Researcher: A phenylalanine sits amid the helices of this site on D-alanyl-D-alanine carboxypeptidase, facing a 79-residue minibinder.

The target is: MTLSEKQQQFTFNIHLLIQEAFRMGFKLTFGEVFRTLEQQKIYFNTGRSKTMDSRHLQRLAVDFNIFQNGILINDPKVIQPLGEFWMSLNTDNRWGGDWNRNHSILDETFKDPYHFESIP

The starting binder is: MIPEKFLRAIEGLSPEHRETVLRALEAIAAAPGPDPRAYYRAVRSVSEVIGNDYRDMGLAVSILRRLFDDRVREAAAAQ

Here is the predicted structure of the unmutated complex.
Amino acid sequence: MTLSEKQQQFTFNIHLLIQEAFRMGFKLTFGEVFRTLEQQKIYFNTGRSKTMDSRHLQRLAVDFNIFQNGILINDPKVIQPLGEFWMSLNTDNRWGGDWNRNHSILDETFKDPYHFESIP
Amino acid sequence: MIPEKFLRAIEGLSPEHRETVLRALEAIAAAPGPDPRAYYRAVRSVSEVIGNDYRDMGLAVSILRRLFDDRVREAAAAQ
């Protein structure tokens, strides 16, 4: 599968994720989608990112702001059903609330529950 | 015991995907209640077969959601 074909698959699966989020009673706004290398250097140098290998550089990640009843939700436990749906769409999909895909949020030391990605 | 509306909805899929989606619907229906894990497993099972046929993947997920939502409403009505 080429990188562009992977990106097309990712984009389609984001469409399904958005529908599922609204079905579950969440509302969304887009956060970051594509990130330039220049912006990634800034994030790495300021400690906002631990790596120079962000999936946002590849158009294979999206962040969402996730709302329920008008309130911005930070709790990975509340978001977990959406993360499970995302991971059910493809074995390559990763949700930032459960990076090792073990279906437990309790063993994650770094959590980004707004982040949805796919590995190439 | 798949309701007729879902059997009709499956006819919108390419013929080669209909049995896979029917089996996924049966798995959701066989769960003792509106079990989200059965729903996630059903989504995974159709995605493995349908893959990059995006029209059918979208339709399949829509069909599975409707059955799962019906199970949730039925359970709520029984309270």

How do they meet?

Modeller: That residue is the target's Phe85, touched by the binder's third and fourth helices. The fourth also reaches target Gln9, Phe12, Glu20 and Arg23. All structures and outcomes here are computed predictions, not measurements.

Researcher: Binder Tyr54, in helix 4, rests against target Gln9 and Phe12 and hydrogen-bonds to the Gln9 backbone, while binder Phe68 has no steady contact. Would you expect Y54K+F68A to bind less well than the start?

Modeller: Yes, far weaker binding is expected. The mutant has no reliable placement on the target. Losing the tyrosine's contacts is the likelier cause, though the mutations aren't separated.

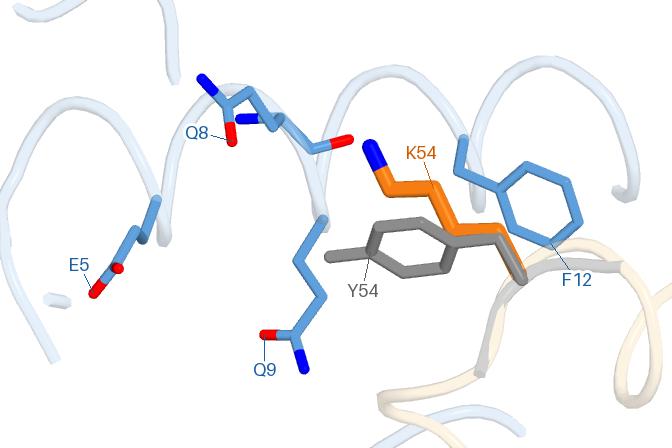
Y54K overlaid on the earlier pose, with the old side chain gray, the new one orange, and target Glu5, Gln8, Gln9 and Phe12 blue. Dashes in these pictures mark polar contacts in a single prediction; the discussion ignores those that don't recur across predictions.

Researcher: Binder Tyr40, in helix 3, touches target Glu84 and Phe85 and hydrogen-bonds to the Pro81 backbone. Does Y40R retain less predicted affinity?

Modeller: No, it is predicted to retain about the same. Of those partners, arginine keeps only Glu84, suggesting that the tyrosine's hydrogen bond is dispensable. The start remains the current lead.

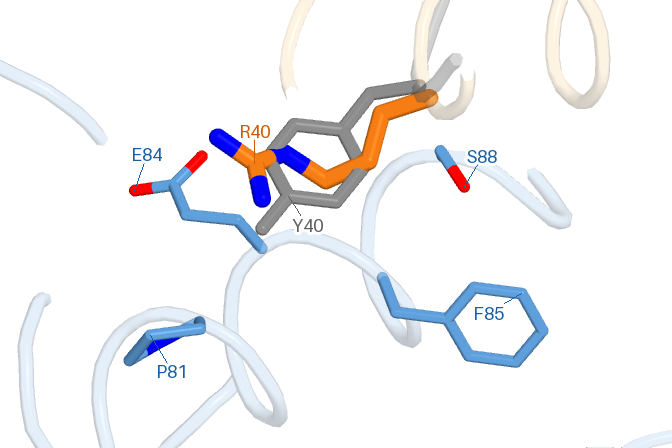
Y40R beside target Pro81, Glu84, Phe85 and Ser88.

Researcher: Binder Gly58, in helix 4, only grazes target Phe12 and Leu16. Does G58V+F68V, which also replaces the noncontacting Phe68, leave modelled binding intact?

Modeller: Yes, essentially untouched in the prediction, and neither mutation is kept. Val58 meets Phe12, but small losses elsewhere, including binder Tyr54's packing against target Gln9, may offset that.

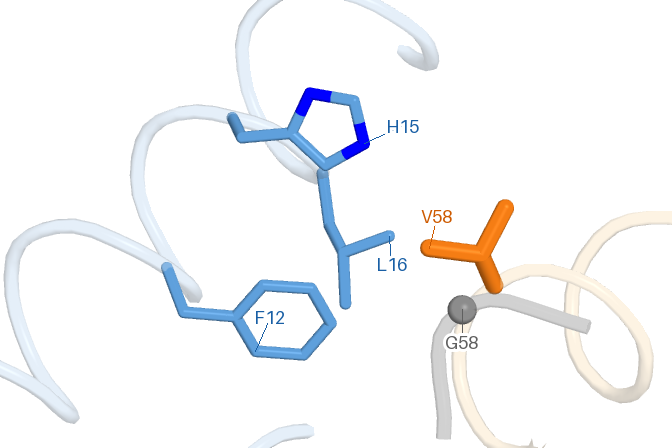
G58V beside target Phe12, His15 and Leu16.

Researcher: What is your best estimate for G58E, at that same glycine: does it strengthen, weaken or preserve binding?

Modeller: It strengthens it, by this estimate, and becomes the current lead. Glu58 lies against target Phe12, His15 and Leu16 and hydrogen-bonds to His15. Its methylenes probably fill vacant space, while its carboxylate offers the histidine a partner that valine cannot.

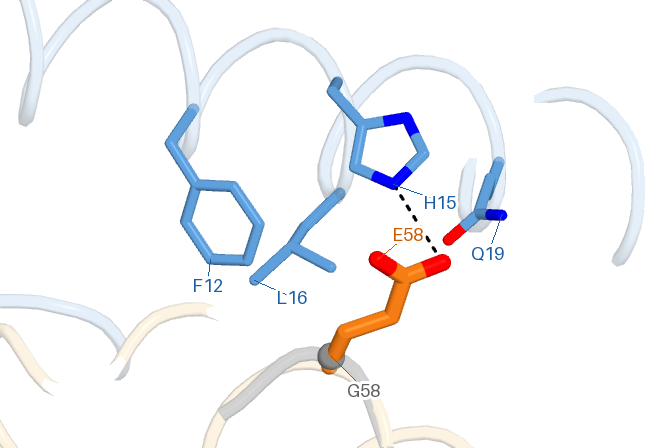
G58E beside target Phe12, His15, Leu16 and Gln19.

Researcher: Binder Arg44, in helix 3, touches target Ser88 and Thr91 and lies near the similarly charged Arg101. Would you anticipate weaker binding from R44M?

Modeller: No, comparable binding is anticipated, so Arg44 stays. Methionine keeps Ser88 and removes the like-charge pairing, but binder Asp69 loses its salt bridge to target Arg23. The effects may cancel.

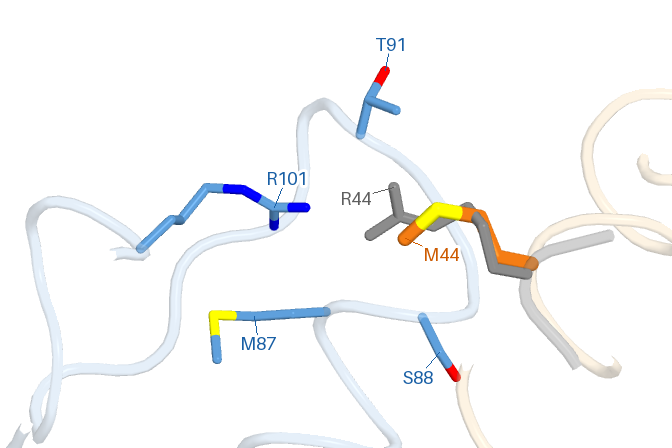
R44M beside target Met87, Ser88, Thr91 and Arg101.

Researcher: R44E+M57W changes that arginine along with binder Met57, which touches target Phe12 from helix 4. Does this mutant hold less affinity than the current lead?

Modeller: Yes, far less is predicted, and no dependable bound arrangement emerges. Glutamate should in principle suit target Arg101, so I suspect the bulky tryptophan crowds Phe12, but either mutation could be responsible.

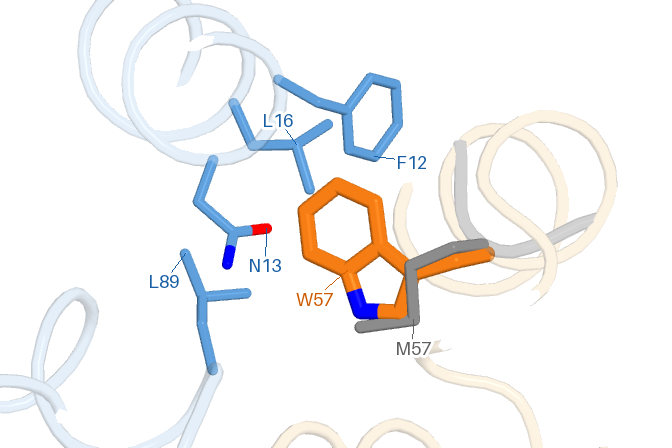
M57W overlaid on the earlier pose, beside target Phe12, Asn13, Leu16 and Leu89.

Researcher: Binder Arg65, in helix 4, hydrogen-bonds to target Gln19, forms a salt bridge with Glu20 and lies against Arg23. Does R65S leave binding intact?

Modeller: Yes, and predicted binding improves, so it joins the current lead. Ser65 simply touches Arg23. Relieving repulsion between the arginines, and no longer immobilizing a long side chain, may outweigh the lost polar bonds.

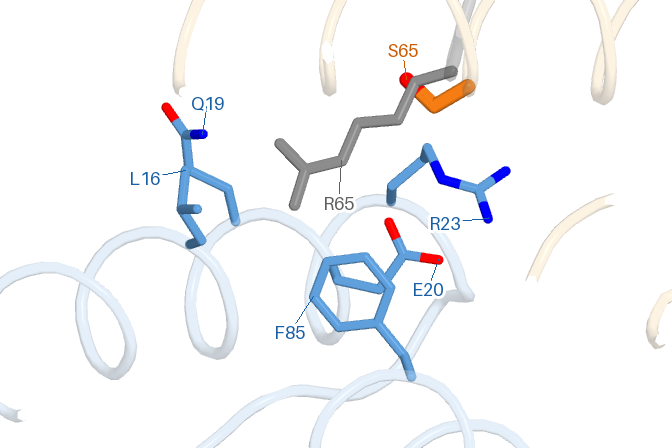
R65S beside target Leu16, Gln19, Glu20, Arg23 and Phe85.

Researcher: Binder Ala24, in helix 2, makes no consistent contact, and Arg37, in helix 3, just brushes target Glu84 and His103. How do you estimate A24G+R37E affects binding?

Modeller: It weakens it, by this estimate. Neither new residue engages the target, and binder Glu58 loses packing against target His15 and Leu16. Glycine may loosen its helix, or glutamate may repel Glu84; the contacts don't settle it.

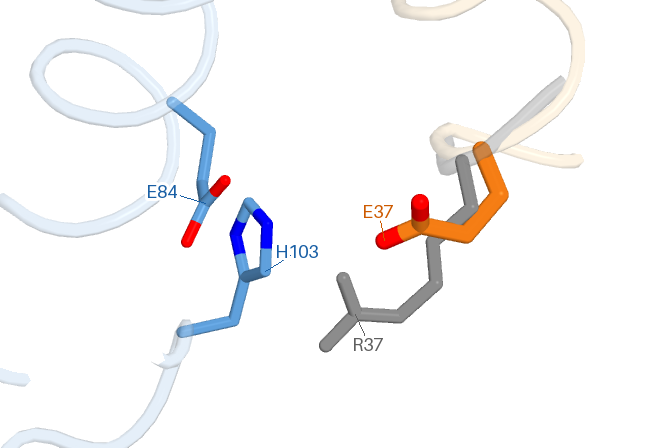
R37E beside target Glu84 and His103.

Researcher: Binder Val43, in helix 3, sits against target Phe85 and Ser88. Would you expect V43F to bind less well than the current lead?

Modeller: Yes, much weaker binding is expected. Phe43 still touches Phe85, but binder Tyr39 loses its packing on target Glu20 and Phe85, and binder Glu58 leaves target Phe12. The larger ring probably props the surfaces apart.

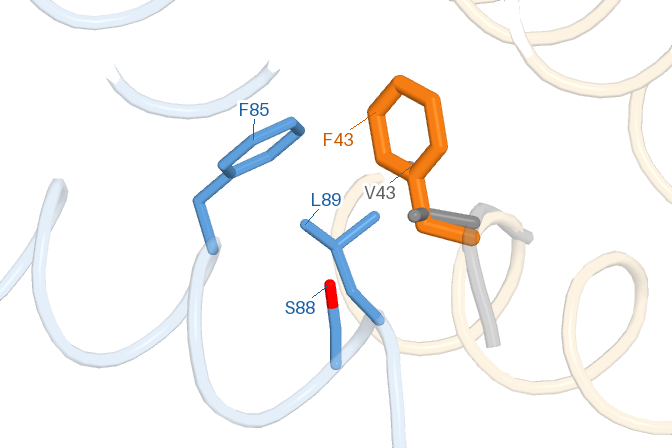
V43F beside target Phe85, Ser88 and Leu89.

Researcher: Does V43S, putting a small polar residue in that valine's place, retain less affinity?

Modeller: Yes, far less, as modelled. Ser43 hydrogen-bonds to target Ser88 but gives up Phe85. A polar bond that must compete with water seems a poor exchange for snug nonpolar packing. Val43 stays.

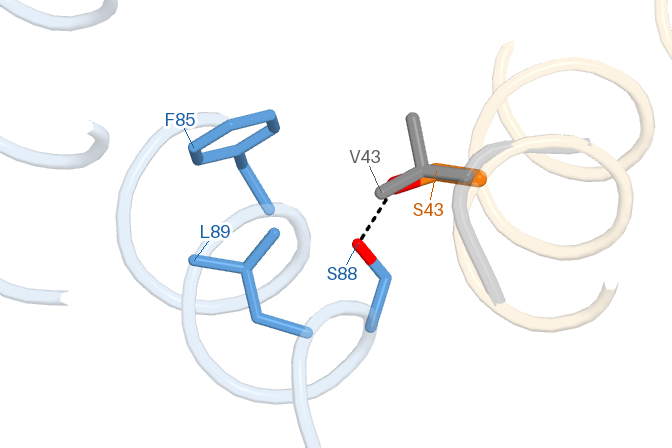
V43S beside target Phe85, Ser88 and Leu89.

Researcher: Binder Ser47, in helix 3, touches target Leu89 and hydrogen-bonds to the backbone of Ser88 and Leu89. Does S47G+Y54A, which also removes the ring facing target Gln9 and Phe12, leave binding intact?

Modeller: No, it severely impairs predicted binding, leaving no trustworthy docked structure. Both mutations remove hydroxyls that bond to the target's backbone, which could release both helices, although their separate shares are unknown.

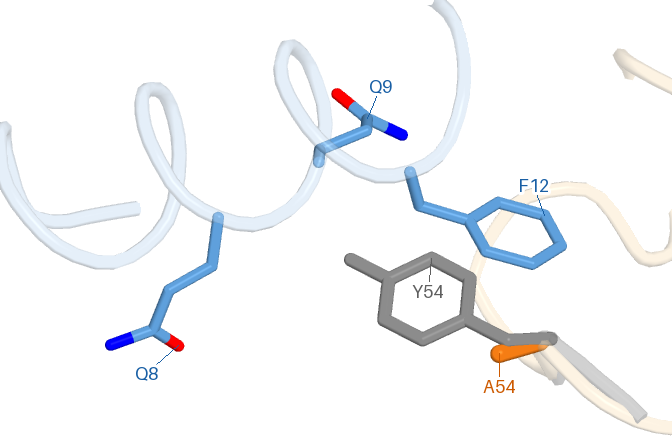
Y54A beside target Gln8, Gln9 and Phe12.

Researcher: Binder Tyr39, in helix 3, hydrogen-bonds to target Glu20 and, like binder Val43, covers target Phe85. Would you estimate that Y39N+V43A strengthens, weakens or preserves binding?

Modeller: It weakens it greatly, by this estimate, and the binder's position becomes uncertain. Shrinking both side chains probably uncovers Phe85, but neither mutation can be blamed alone.

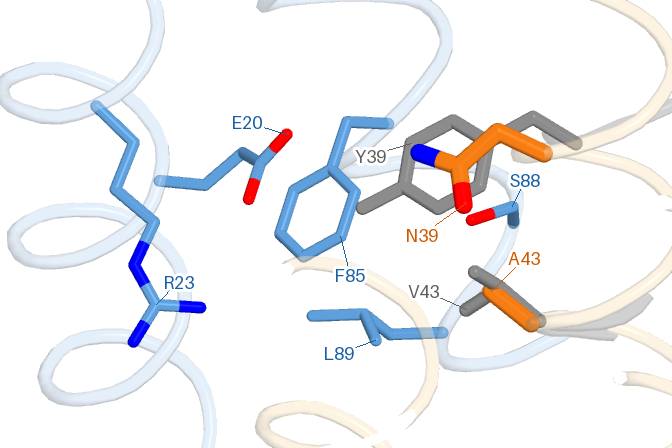
Y39N+V43A beside target Glu20, Arg23, Phe85, Ser88 and Leu89.

Researcher: Would you anticipate weaker binding from Y39R, changing only that tyrosine between target Glu20 and Phe85?

Modeller: Yes, far weaker binding is anticipated. Arg39 forms a salt bridge with Glu20, but abandons Phe85 and brings positive charge near target Arg23. Binder Val43 also loses Phe85. The ring's packing apparently matters more than an added ion pair, so Tyr39 stays.

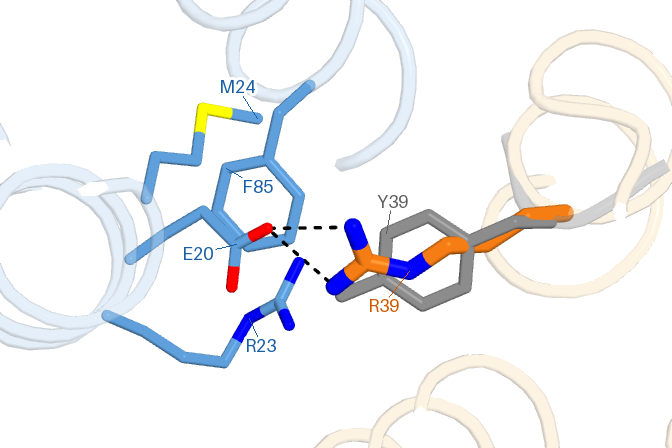
Y39R beside target Glu20, Arg23, Met24 and Phe85.

Researcher: R37K+Y54M replaces the binder arginine skimming target Glu84 and the tyrosine on target Gln9 and Phe12. Does it keep less affinity than the current lead?

Modeller: Yes, it is computed to keep less. Lys37 has no stable partner. Met54 touches both Gln9 and Phe12 but lacks the backbone hydrogen bond, a plausible cause, though the lysine may contribute.

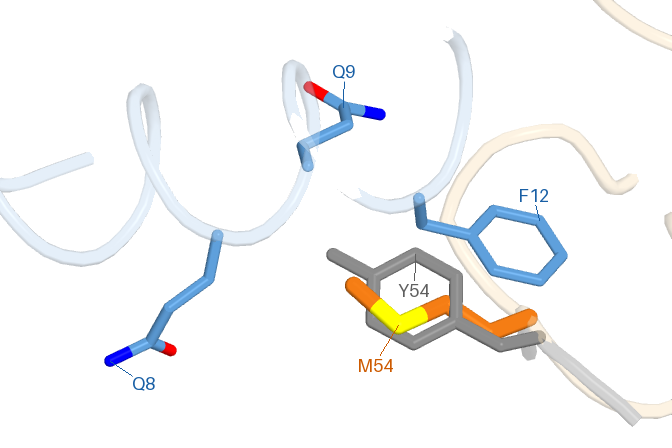
Y54M beside target Gln8, Gln9 and Phe12.

Researcher: Does Y54L, replacing that tyrosine alone, leave binding intact?

Modeller: No, modelled binding falls sharply. Leu54 keeps target Phe12 but loses both the packing and the hydrogen bond at Gln9. This position seems to need reach as well as hydrophobicity, which would fit the milder loss in the methionine mutant.

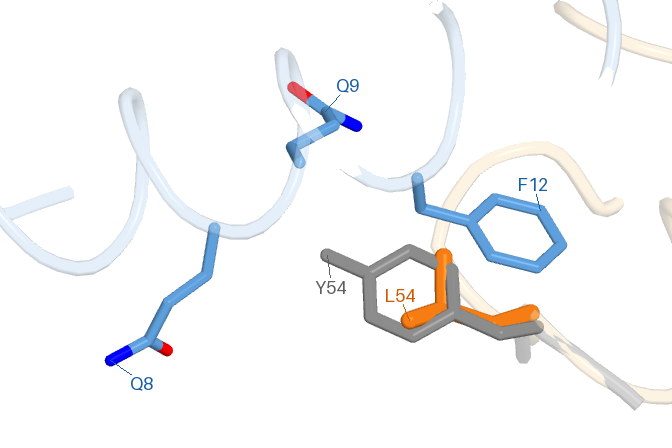
Y54L beside target Gln8, Gln9 and Phe12.

Researcher: In the current lead's helix 3, Pro36 has no lasting contact and Tyr40 now touches only target Glu84. What is your estimate for P36R+Y40L?

Modeller: It strengthens binding, by this estimate, and both mutations are carried forward. Arg36 reaches target Pro81, while Leu40 nestles against Glu84, Phe85 and Ser88. Leucine may fit this helical surface better, but this pair alone can't assign credit.

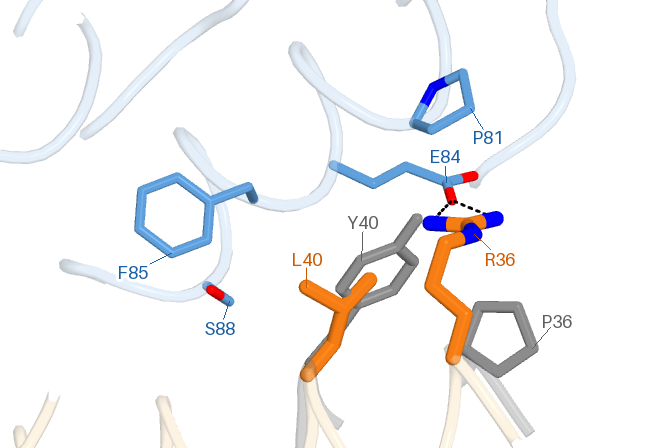
P36R+Y40L beside target Pro81, Glu84, Phe85 and Ser88.

Researcher: L40Y swaps that leucine on target Glu84, Phe85 and Ser88 back, keeping binder Arg36. Would you expect it to bind less well?

Modeller: Yes, weaker binding is expected, so leucine itself contributes. Tyr40 touches target Pro81, Glu84 and Phe85 and bonds to the Pro81 backbone, but misses Ser88. Those contacts don't clearly explain the decline; a compact side chain may simply sit more comfortably.

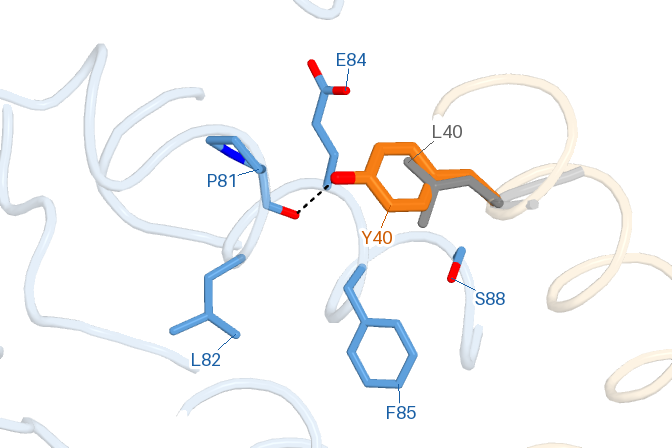
L40Y beside target Pro81, Leu82, Glu84, Phe85 and Ser88.

Researcher: Binder Arg36 rests on target Pro81, and binder Arg44 remains near target Arg101. Does R36E+R44Y retain less affinity than the current lead?

Modeller: Yes, far less is predicted, with no convincing bound structure. Glu36 might repel target Glu84, or Tyr44 might be too bulky, but there are no reliable contacts to decide between them.

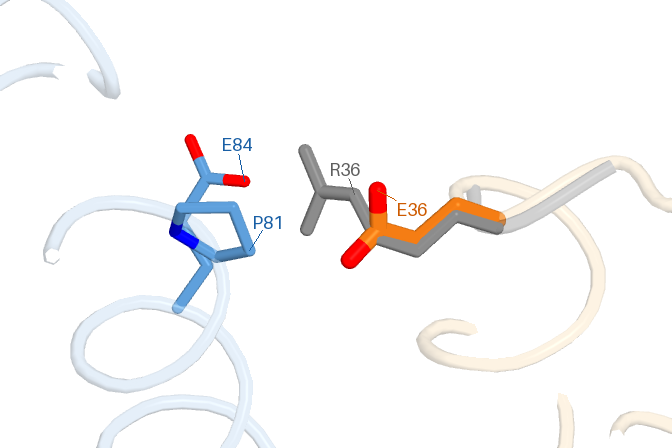
R36E overlaid on the earlier pose, beside target Pro81 and Glu84.

Researcher: Which design comes out best overall?

Modeller: The one carrying P36R+Y40L+G58E+R65S. It is predicted to bind far better than the start, with a confidently modelled interface.

Its sequence is: MIPEKFLRAIEGLSPEHRETVLRALEAIAAAPGPDRRAYLRAVRSVSEVIGNDYRDMELAVSILSRLFDDRVREAAAAQ

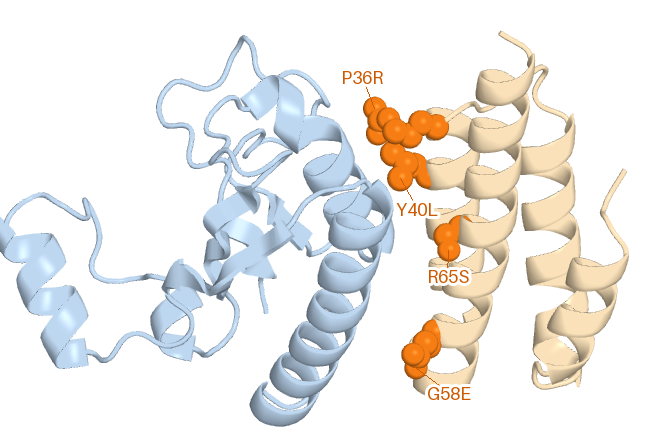
The final complex, with the target pale blue, the binder pale orange and the side chains that differ from the start as orange spheres.

Researcher: What does this target want from a binder?

Modeller: The predictions favor close nonpolar packing over the target's Phe85 and Phe12, with hydrogen bonds around them. For Phe85, that means tyrosine at binder position 39, also bonding to target Glu20, a compact hydrophobe such as leucine at 40, and valine at 43. For Phe12, they favor binder Tyr54, reaching the target's Gln9 backbone, and Glu58, bonding to target His15. Beside target Arg23, they prefer a small neutral residue at binder position 65.

The best design also carries Arg36, Ser47, Met57 and Asp69, though their individual worth isn't isolated. The predictions argue against a bulky or polar residue at binder position 43, replacing the tyrosines at 39 and 54, and placing positive charge near target Arg23. More tentatively, they disfavor acidic residues near target Glu84. A new salt bridge or hydrogen bond is not expected to repay lost packing on Phe85.